Researcher: The target is a lipocalin-like domain-containing protein from Flavobacteriia.

Target sequence: MKTLSLKLLAFSLVIVASSCKKDDPEPSTPSNREKLSGNWELTDIDANGVISFMGQSIPFVTTNADIDQGSYFDFEMNPDEVEYDASATITVSAIQEFEIPYQQAGRGTWELQGRDSLFVTEDGQTTSYGILSWTDNRMILRSKQELDFGGQSFNATIEAVIER

Starting minibinder: SLSREEITDFLGGIMRRFLIAKYAKELAGSEEARREAMRKIDEKSADHIRKLEAALEEMEKAAQ

Modeller: Every structure here, and every verdict on whether a swap raises, lowers or preserves binding, is computed rather than measured.

Researcher: With Arg17Leu/Ala55Thr, does the binder attach to the target better than before?

Modeller: No, it is predicted to attach less well, and it has no reliable modelled position. In the starting binder, Arg17 on the first helix hydrogen-bonds to the backbone of target Gly150, while Ala55 on the second rests against target Ile95. A leucine side chain cannot make that bond, and threonine is bulkier and more polar than alanine, so either swap could be responsible. The starting design remains the parent sequence.

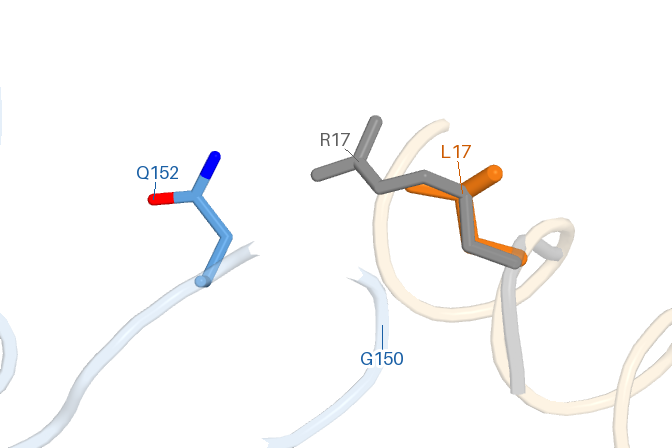
Arg17Leu is laid onto the earlier pose near target Gly150 and Gln152, with the old side chain gray, the new one orange and target residues blue. These views use one predicted model apiece and draw its polar contacts as dashes; the text follows the consensus of the predictions, so the two can differ.

Researcher: Determine whether binding rises after Phe18Ser.

Modeller: Yes, predicted binding rises sharply. The binder's Phe18, on the first helix, lies against target Glu99, Ile100, Pro101 and Phe149. Serine gives up that surface and hydrogen-bonds to the backbone of target Gly150. I infer that the ring crowds this spot, and that a small side chain lets the helix settle better. This candidate becomes the parent sequence.

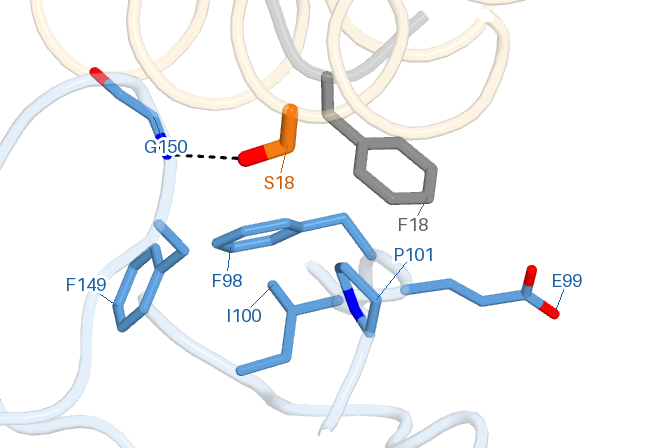
Phe18Ser is shown with target Phe98 to Pro101, Phe149 and Gly150.

Researcher: Does Leu11Val/Leu52Val weaken or strengthen binding?

Modeller: It greatly weakens predicted binding, leaving no dependable placement. The binder's Leu11 touches target Ile58 and Ile95, and its Leu52 touches target Ile95 and Gln96. Valine is also hydrophobic, but it is shorter and less comfortable in a helix. The pair may loosen the hold around the target's Ile95 loop, though the swaps need not contribute equally. Neither is kept.

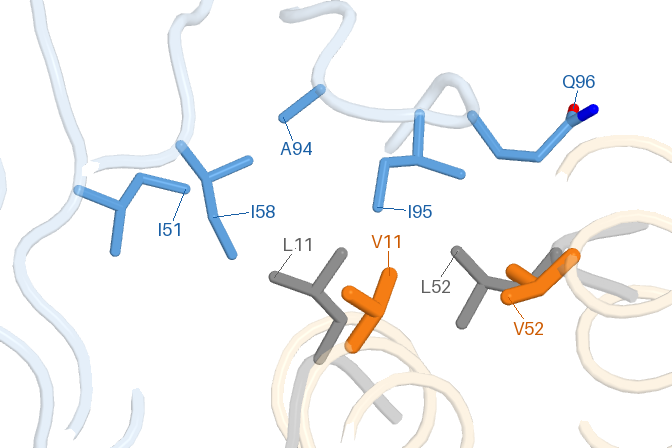
Leu11Val/Leu52Val is shown with target Ile58, Ala94, Ile95 and Gln96.

Researcher: I'm deciding whether to order Phe10Val/Ser18Lys. Does it bind better or worse than the parent sequence?

Modeller: Much worse, by prediction, and the modelled complex is uncertain. The binder's Phe10 covers Ile51 and Phe53 on a target strand, a patch valine may be too short to span. Lysine replaces Ser18 and its bond to target Gly150 with a long, charged chain. Either could do the damage, and both are dropped.

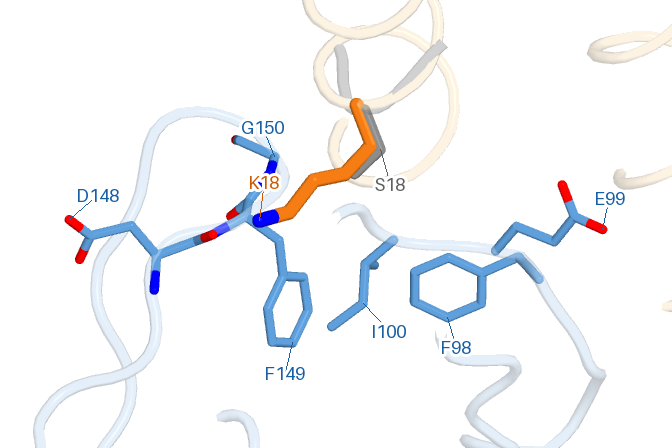
Ser18Lys is laid onto the earlier pose among target Phe98, Glu99, Ile100, Phe149 and Gly150.

Researcher: What's the likely effect of Ala55Tyr/Leu56Asp?

Modeller: Likely a loss in predicted binding. On the binder's second helix, Ala55 only grazes target Ile95 and Gln96, and tyrosine makes fuller contact with Ile95. But Leu56 also leans on that isoleucine, and aspartate keeps no lasting contact. Putting a charge beside a hydrophobic residue plausibly outweighs whatever the tyrosine adds, even with binder Phe10 now reaching target Gln152. The parent sequence stands.

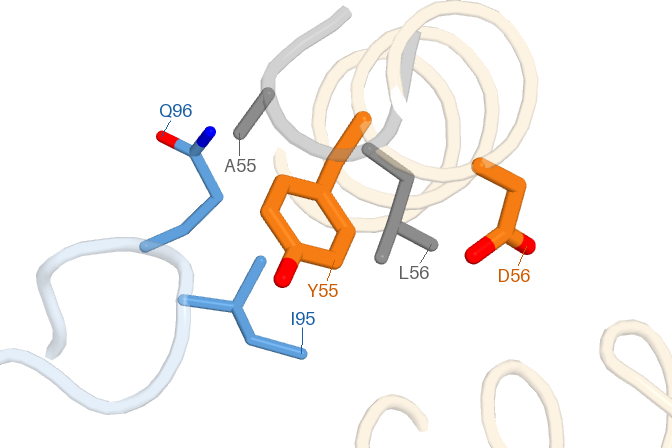
Ala55Tyr/Leu56Asp is shown beside target Ile95 and Gln96.

Researcher: How would Ser18Lys/Lys51Ser change the binder's engagement with the target?

Modeller: It weakens modelled engagement severely, with no trustworthy arrangement emerging. The binder loses the Ser18 hydroxyl that bonds to target Gly150 and the long Lys51 chain that lies along target Gln96. Both candidates with Lys18 fare badly, which suggests it fits poorly, but each carries another swap. Neither change goes forward.

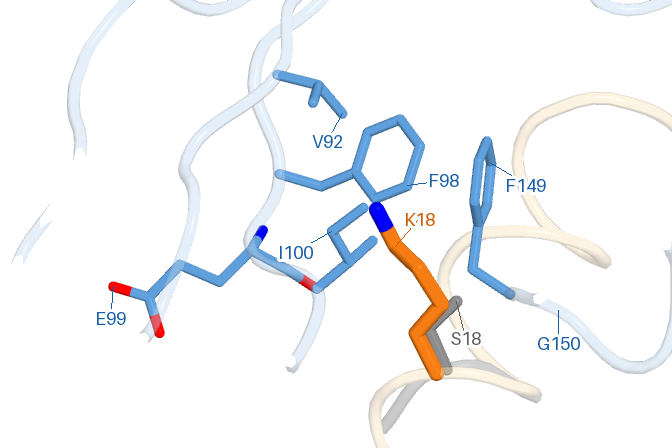
Ser18Lys is overlaid on the earlier pose near target Val92, Phe98, Glu99, Phe149 and Gly150.

Researcher: Does the binder attach better with Lys51Thr alone?

Modeller: No, it is expected to attach less well. The binder's threonine still touches target Gln96, as lysine does. Elsewhere, binder Phe10 gains target Ile58 and Gln152, and binder Ile14 gains Gln152, but Ser18 loses its bond to target Gly150. These mixed changes give no clear explanation, though lysine's greater reach and helix preference may matter. Lys51 stays.

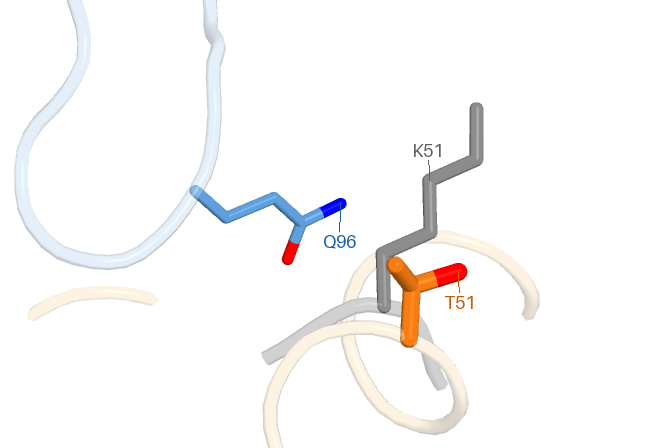
Lys51Thr is shown next to target Gln96.

Researcher: Determine whether binding rises after Ser18Val/Leu52Val.

Modeller: No, predicted binding stays about flat. The binder's Val18 trades serine's hydrogen bond for contact with target Phe149, and Val52 keeps target Gln96 but loses Ile95. Binder Arg17 moves its hydrogen bond from target Gly150 to Gln152, and binder Lys22 loses a salt bridge to target Glu99. Unless the swaps offset each other, smallness matters more than a hydroxyl at position 18, and Leu11Val is the likelier cause of the earlier loss with Leu11Val/Leu52Val. The parent sequence is unchanged.

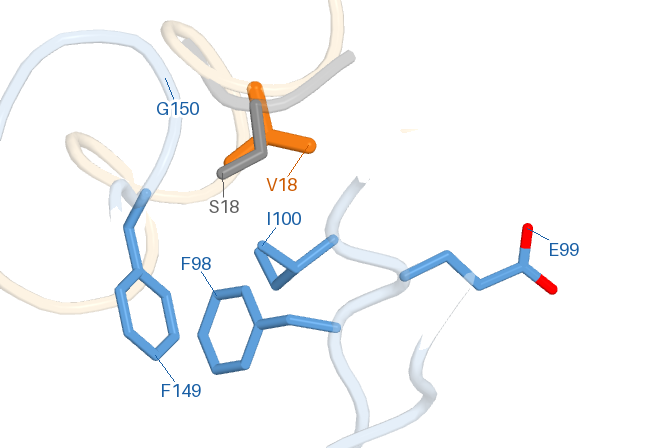
Ser18Val is shown with target Phe98, Glu99, Ile100, Phe149 and Gly150.

Researcher: Does Ile14Leu/Arg17Lys weaken or strengthen binding?

Modeller: It strengthens binding in the model. The binder's Ile14 touches target Phe98 and Phe149, while leucine also reaches Ile51, Gly150 and Gln152. Binder Lys17 preserves arginine's bond to the Gly150 backbone and adds contact with target Phe149. Binder Phe10 gains target Ile58 and Gln152, and Leu11 gains target Ala94, although Ser18 gives up its Gly150 bond. Leucine branches farther from the backbone and may fill this hollow better, but the credit belongs to the pair. Both enter the parent sequence.

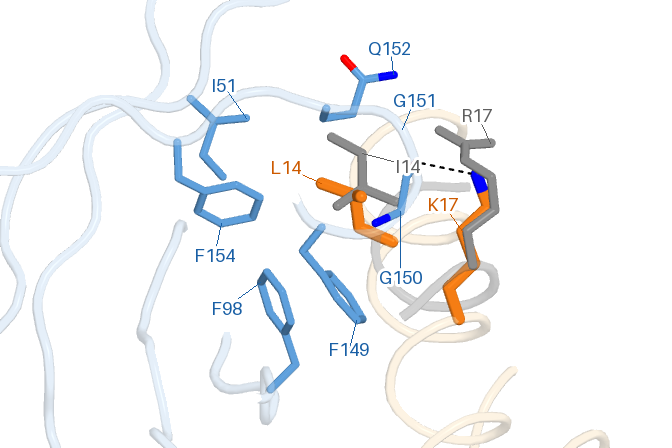
Ile14Leu/Arg17Lys is shown with target Ile51, Phe98, Phe149, Gly150 and Gln152.

Researcher: If I order Phe10Val/Lys22Asn, should it bind better or worse than the parent sequence?

Modeller: Worse, with a large predicted drop. The binder's Phe10 now spans target Ile51, Phe53, Ile58 and Gln152, and valine retains only Phe53. Binder Asn22 hydrogen-bonds to target Glu99, which lysine merely brushes. Uncovering the hydrophobic patch seems the likelier cause, since the other Val10 candidate also fares badly. Neither swap is adopted.

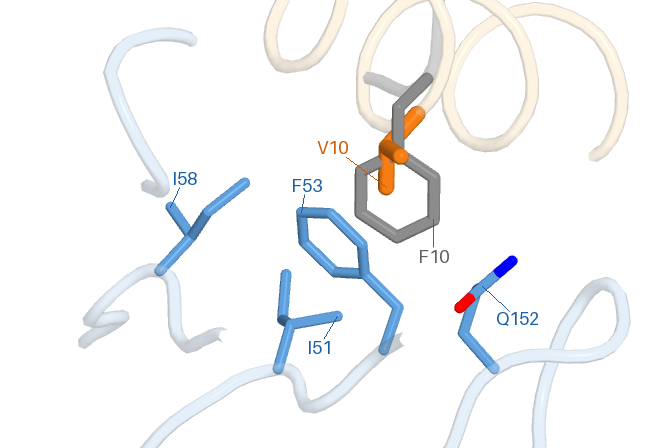
Phe10Val is shown facing target Ile51, Phe53, Ile58 and Gln152.

Researcher: What's the likely effect of Met15Asp/Ser18Arg?

Modeller: Likely a heavy loss in predicted binding, with no convincing bound structure. The binder's Met15 lies against target Gln96 and Phe98. In the current parent sequence, Ser18 nestles by target Phe98 and Phe149 and hydrogen-bonds to the Glu99 backbone. Both swaps bring charge toward aromatic rings, and arginine adds bulk, so both are plausible causes. They are discarded.

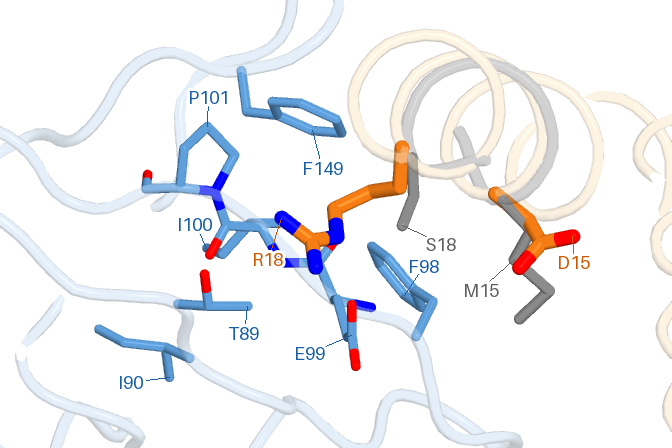
Met15Asp/Ser18Arg is laid onto the earlier pose near target Phe98, Glu99, Ile100, Pro101 and Phe149.

Researcher: How would Ser18His/Ala55Asp change engagement with the target?

Modeller: It greatly weakens computed engagement, and the binder cannot be placed with confidence. Histidine puts a ring where the binder's Ser18 fits beside target Phe98, Glu99 and Phe149. Aspartate puts a charge where its Ala55 skims target Ile95 and Gln96. Crowding, an awkwardly placed charge or both could explain it. The parent sequence holds.

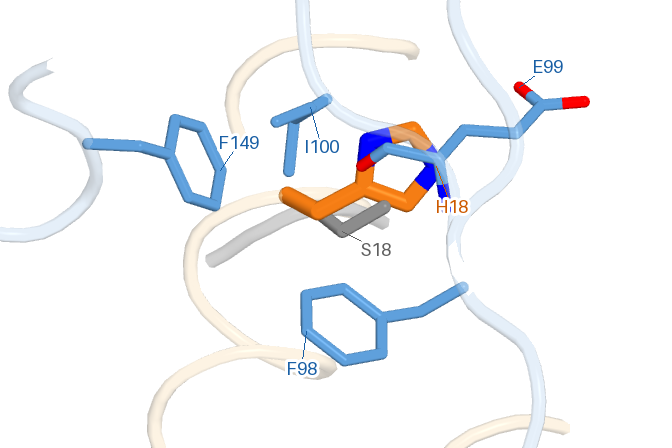
Ser18His is laid onto the earlier pose among target Phe98, Glu99, Ile100 and Phe149.

Researcher: Does Leu2Ala/Phe10Met make the binder attach better?

Modeller: No, predicted attachment is about as before. In the binder's opening loop, Ala2 keeps leucine's contacts with target Phe53 and Met54, and its backbone hydrogen-bonds to target Gln56. Met10 retains target Ile51, Phe53 and Gln152 but loses Ile58, which binder Ile7 picks up. Small gains and losses occur elsewhere. A long, flexible hydrophobic chain can apparently stand in for the ring here, but the candidate is not carried forward.

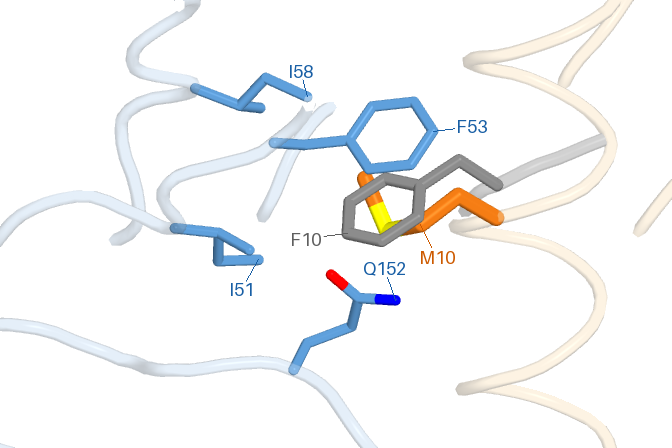
Phe10Met is shown with target Ile51, Phe53, Ile58 and Gln152.

Researcher: Determine whether binding rises after Leu52Gln/Leu56Ile.

Modeller: No, it falls steeply in the prediction. The binder's Gln52 keeps target Gln96 but loses Ile95, while Ile56 still touches Ile95 as leucine does. Binder Leu11 also loses target Ile58, and Met15 loses Gln96. Val52 gives up Ile95 too without an overall drop, so that loss alone is a poor explanation. Glutamine's polarity or isoleucine's branching may disturb the helices. Both leucines stay.

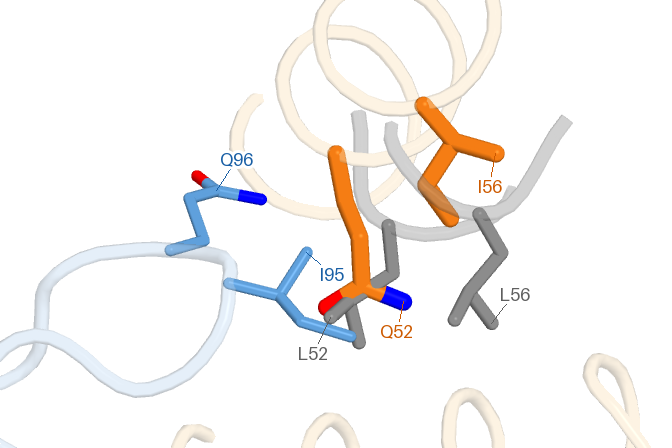
Leu52Gln/Leu56Ile is shown beside target Ile95 and Gln96.

Researcher: Does Lys17Arg/Ser18Phe weaken or strengthen binding?

Modeller: It weakens predicted binding a great deal. These swaps restore the binder's starting residues. Arg17 keeps the bond to target Gly150 but loses Phe149. Phe18 touches target Phe98, Ile100 and Phe149, without serine's bond to the Glu99 backbone. Binder Leu11, Leu14 and Met15 all shed contacts, as though the ring props the helix away. That fits the earlier predicted gain from Phe18Ser alone. Neither reversal is kept.

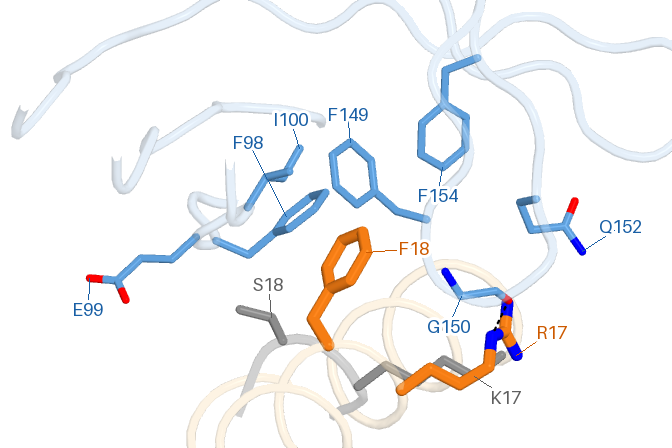
Lys17Arg/Ser18Phe is shown with target Phe98, Glu99, Ile100, Phe149 and Gly150.

Researcher: I'm considering ordering Ala21Val/His48Asn. Is it better or worse than the parent sequence?

Modeller: Better; predicted binding improves. The binder's Ala21, on the first helix, has no persistent target contact, and valine just reaches target Phe149. On the second helix, His48 brushes target Glu97, while asparagine has no stable partner. Such faint contacts do not explain the gain or say which swap supplies it. This candidate becomes the parent sequence.

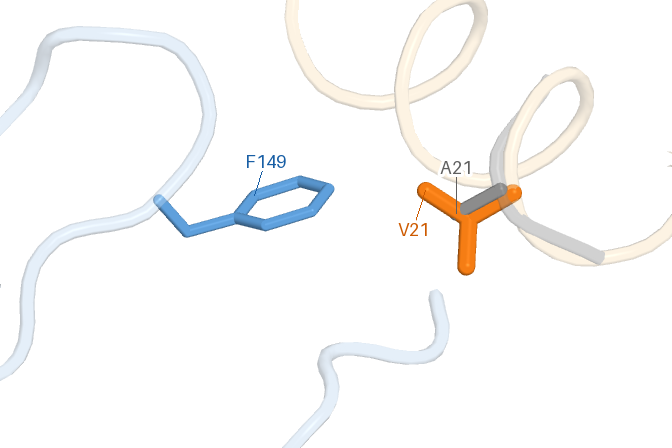
Ala21Val is shown near target Phe149.

Researcher: What's the likely effect of Met15Glu/Leu52Phe?

Modeller: Likely a large loss in modelled binding. The binder's Glu15 keeps target Phe98 but loses methionine's contact with Gln96. Phe52 retains target Gln96 and exchanges Ile95 for Phe98, while binder Leu14 and Ser18 both lose Phe98. A new salt bridge from binder Lys22 to target Glu99 does not make up for it. Charge and extra bulk around that target ring may disrupt the fit. Neither swap is retained.

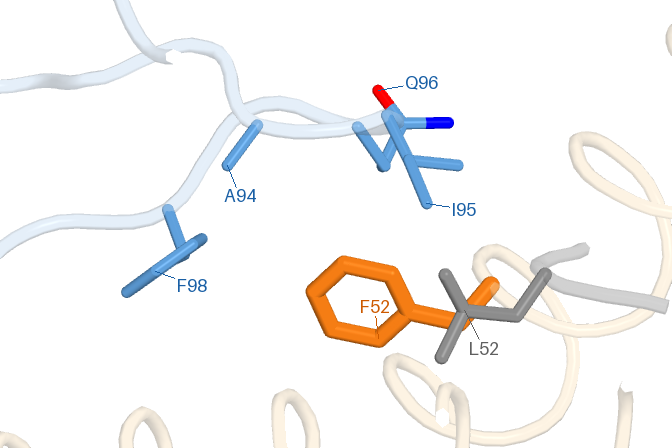
Leu52Phe is shown with target Ala94, Ile95, Gln96 and Phe98.

Researcher: How would Ser18Tyr change engagement with the target?

Modeller: It strongly weakens predicted engagement. The binder's tyrosine hydrogen-bonds to target Glu99 and spreads over Ile100, Pro101 and Phe149, but lacks serine's contact with Phe98. Meanwhile, binder Leu14 loses target Ile51 and Phe98, and Leu11 shifts from target Ala94 to Phe98. This lone swap suggests that a large ring makes its own contacts at its neighbours' expense. Ser18 stays.

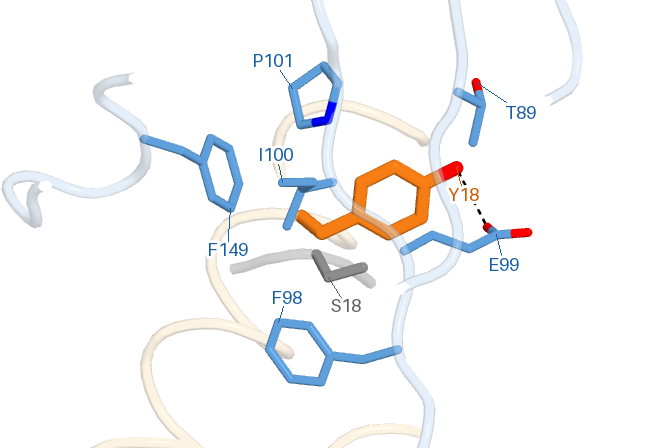
Ser18Tyr is shown with target Phe98, Glu99, Ile100, Pro101 and Phe149.

Researcher: Does the binder attach better after Leu14Ile/Lys17Arg?

Modeller: No, it is predicted to attach less well. The binder's Ile14 keeps target Phe98, Phe149 and Gln152 but loses Ile51 and Gly150. Arg17 still touches target Gly150, without lysine's backbone hydrogen bond or its contact with Phe149. Undoing the pair supports its earlier benefit, though it still does not separate the two swaps. The parent sequence is retained.

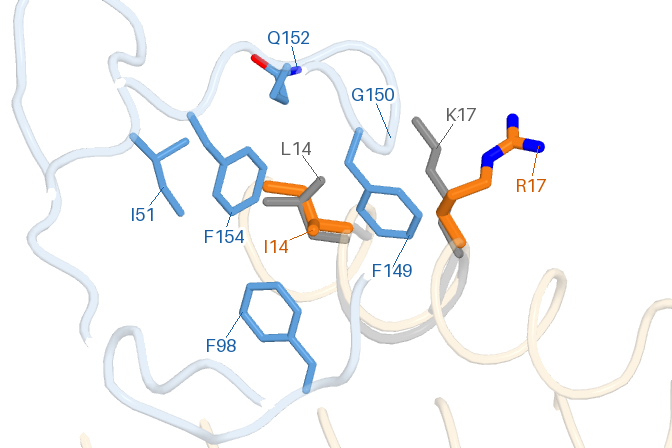
Leu14Ile/Lys17Arg is shown with target Ile51, Phe98, Phe149, Gly150 and Gln152.

Researcher: Which design comes out best overall?

Modeller: The one carrying Ile14Leu/Arg17Lys/Phe18Ser/Ala21Val/His48Asn. It is predicted to bind far better than the start, with a confidently modelled interface.

Final sequence: SLSREEITDFLGGLMRKSLIVKYAKELAGSEEARREAMRKIDEKSADNIRKLEAALEEMEKAAQ

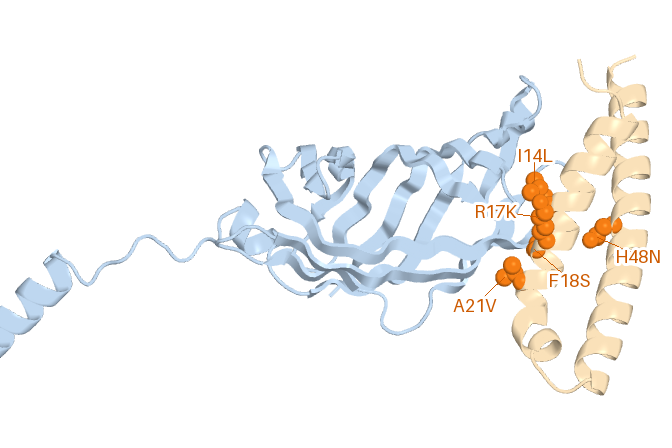
The final complex shows the target in pale blue and the binder in pale orange, with side chains that differ from the start as orange spheres.

Researcher: What does this target want from a binder?

Modeller: The predictions favor a closely fitting, mostly hydrophobic first helix. Binder position 10 suits a long side chain, phenylalanine or perhaps methionine, over target Ile51 and Phe53. Leu11 meets target Ala94 and Ile95, Leu14 fills the space among target Ile51, Phe98 and Phe149, and Met15 lies against target Gln96 and Phe98. Leu14 is favored together with Lys17, which bonds to the target's Gly150 backbone. The clearest preference is for a small residue at binder position 18, with serine favored and valine apparently tolerated.

On the binder's second helix, the predictions favor keeping Lys51 beside target Gln96, and hydrophobic Leu52, Leu56 and Met59 around target Ile95. Val21 and Asn48 are favored as a pair, for unclear reasons, and position 2 seems to tolerate alanine.

The predictions disfavor aromatic rings at binder position 18 and threonine at 51. With less certainty, because the evidence comes from paired swaps, they also argue against long charged residues at 18, valine at 10 or 11, and acidic residues at 15, 55 or 56.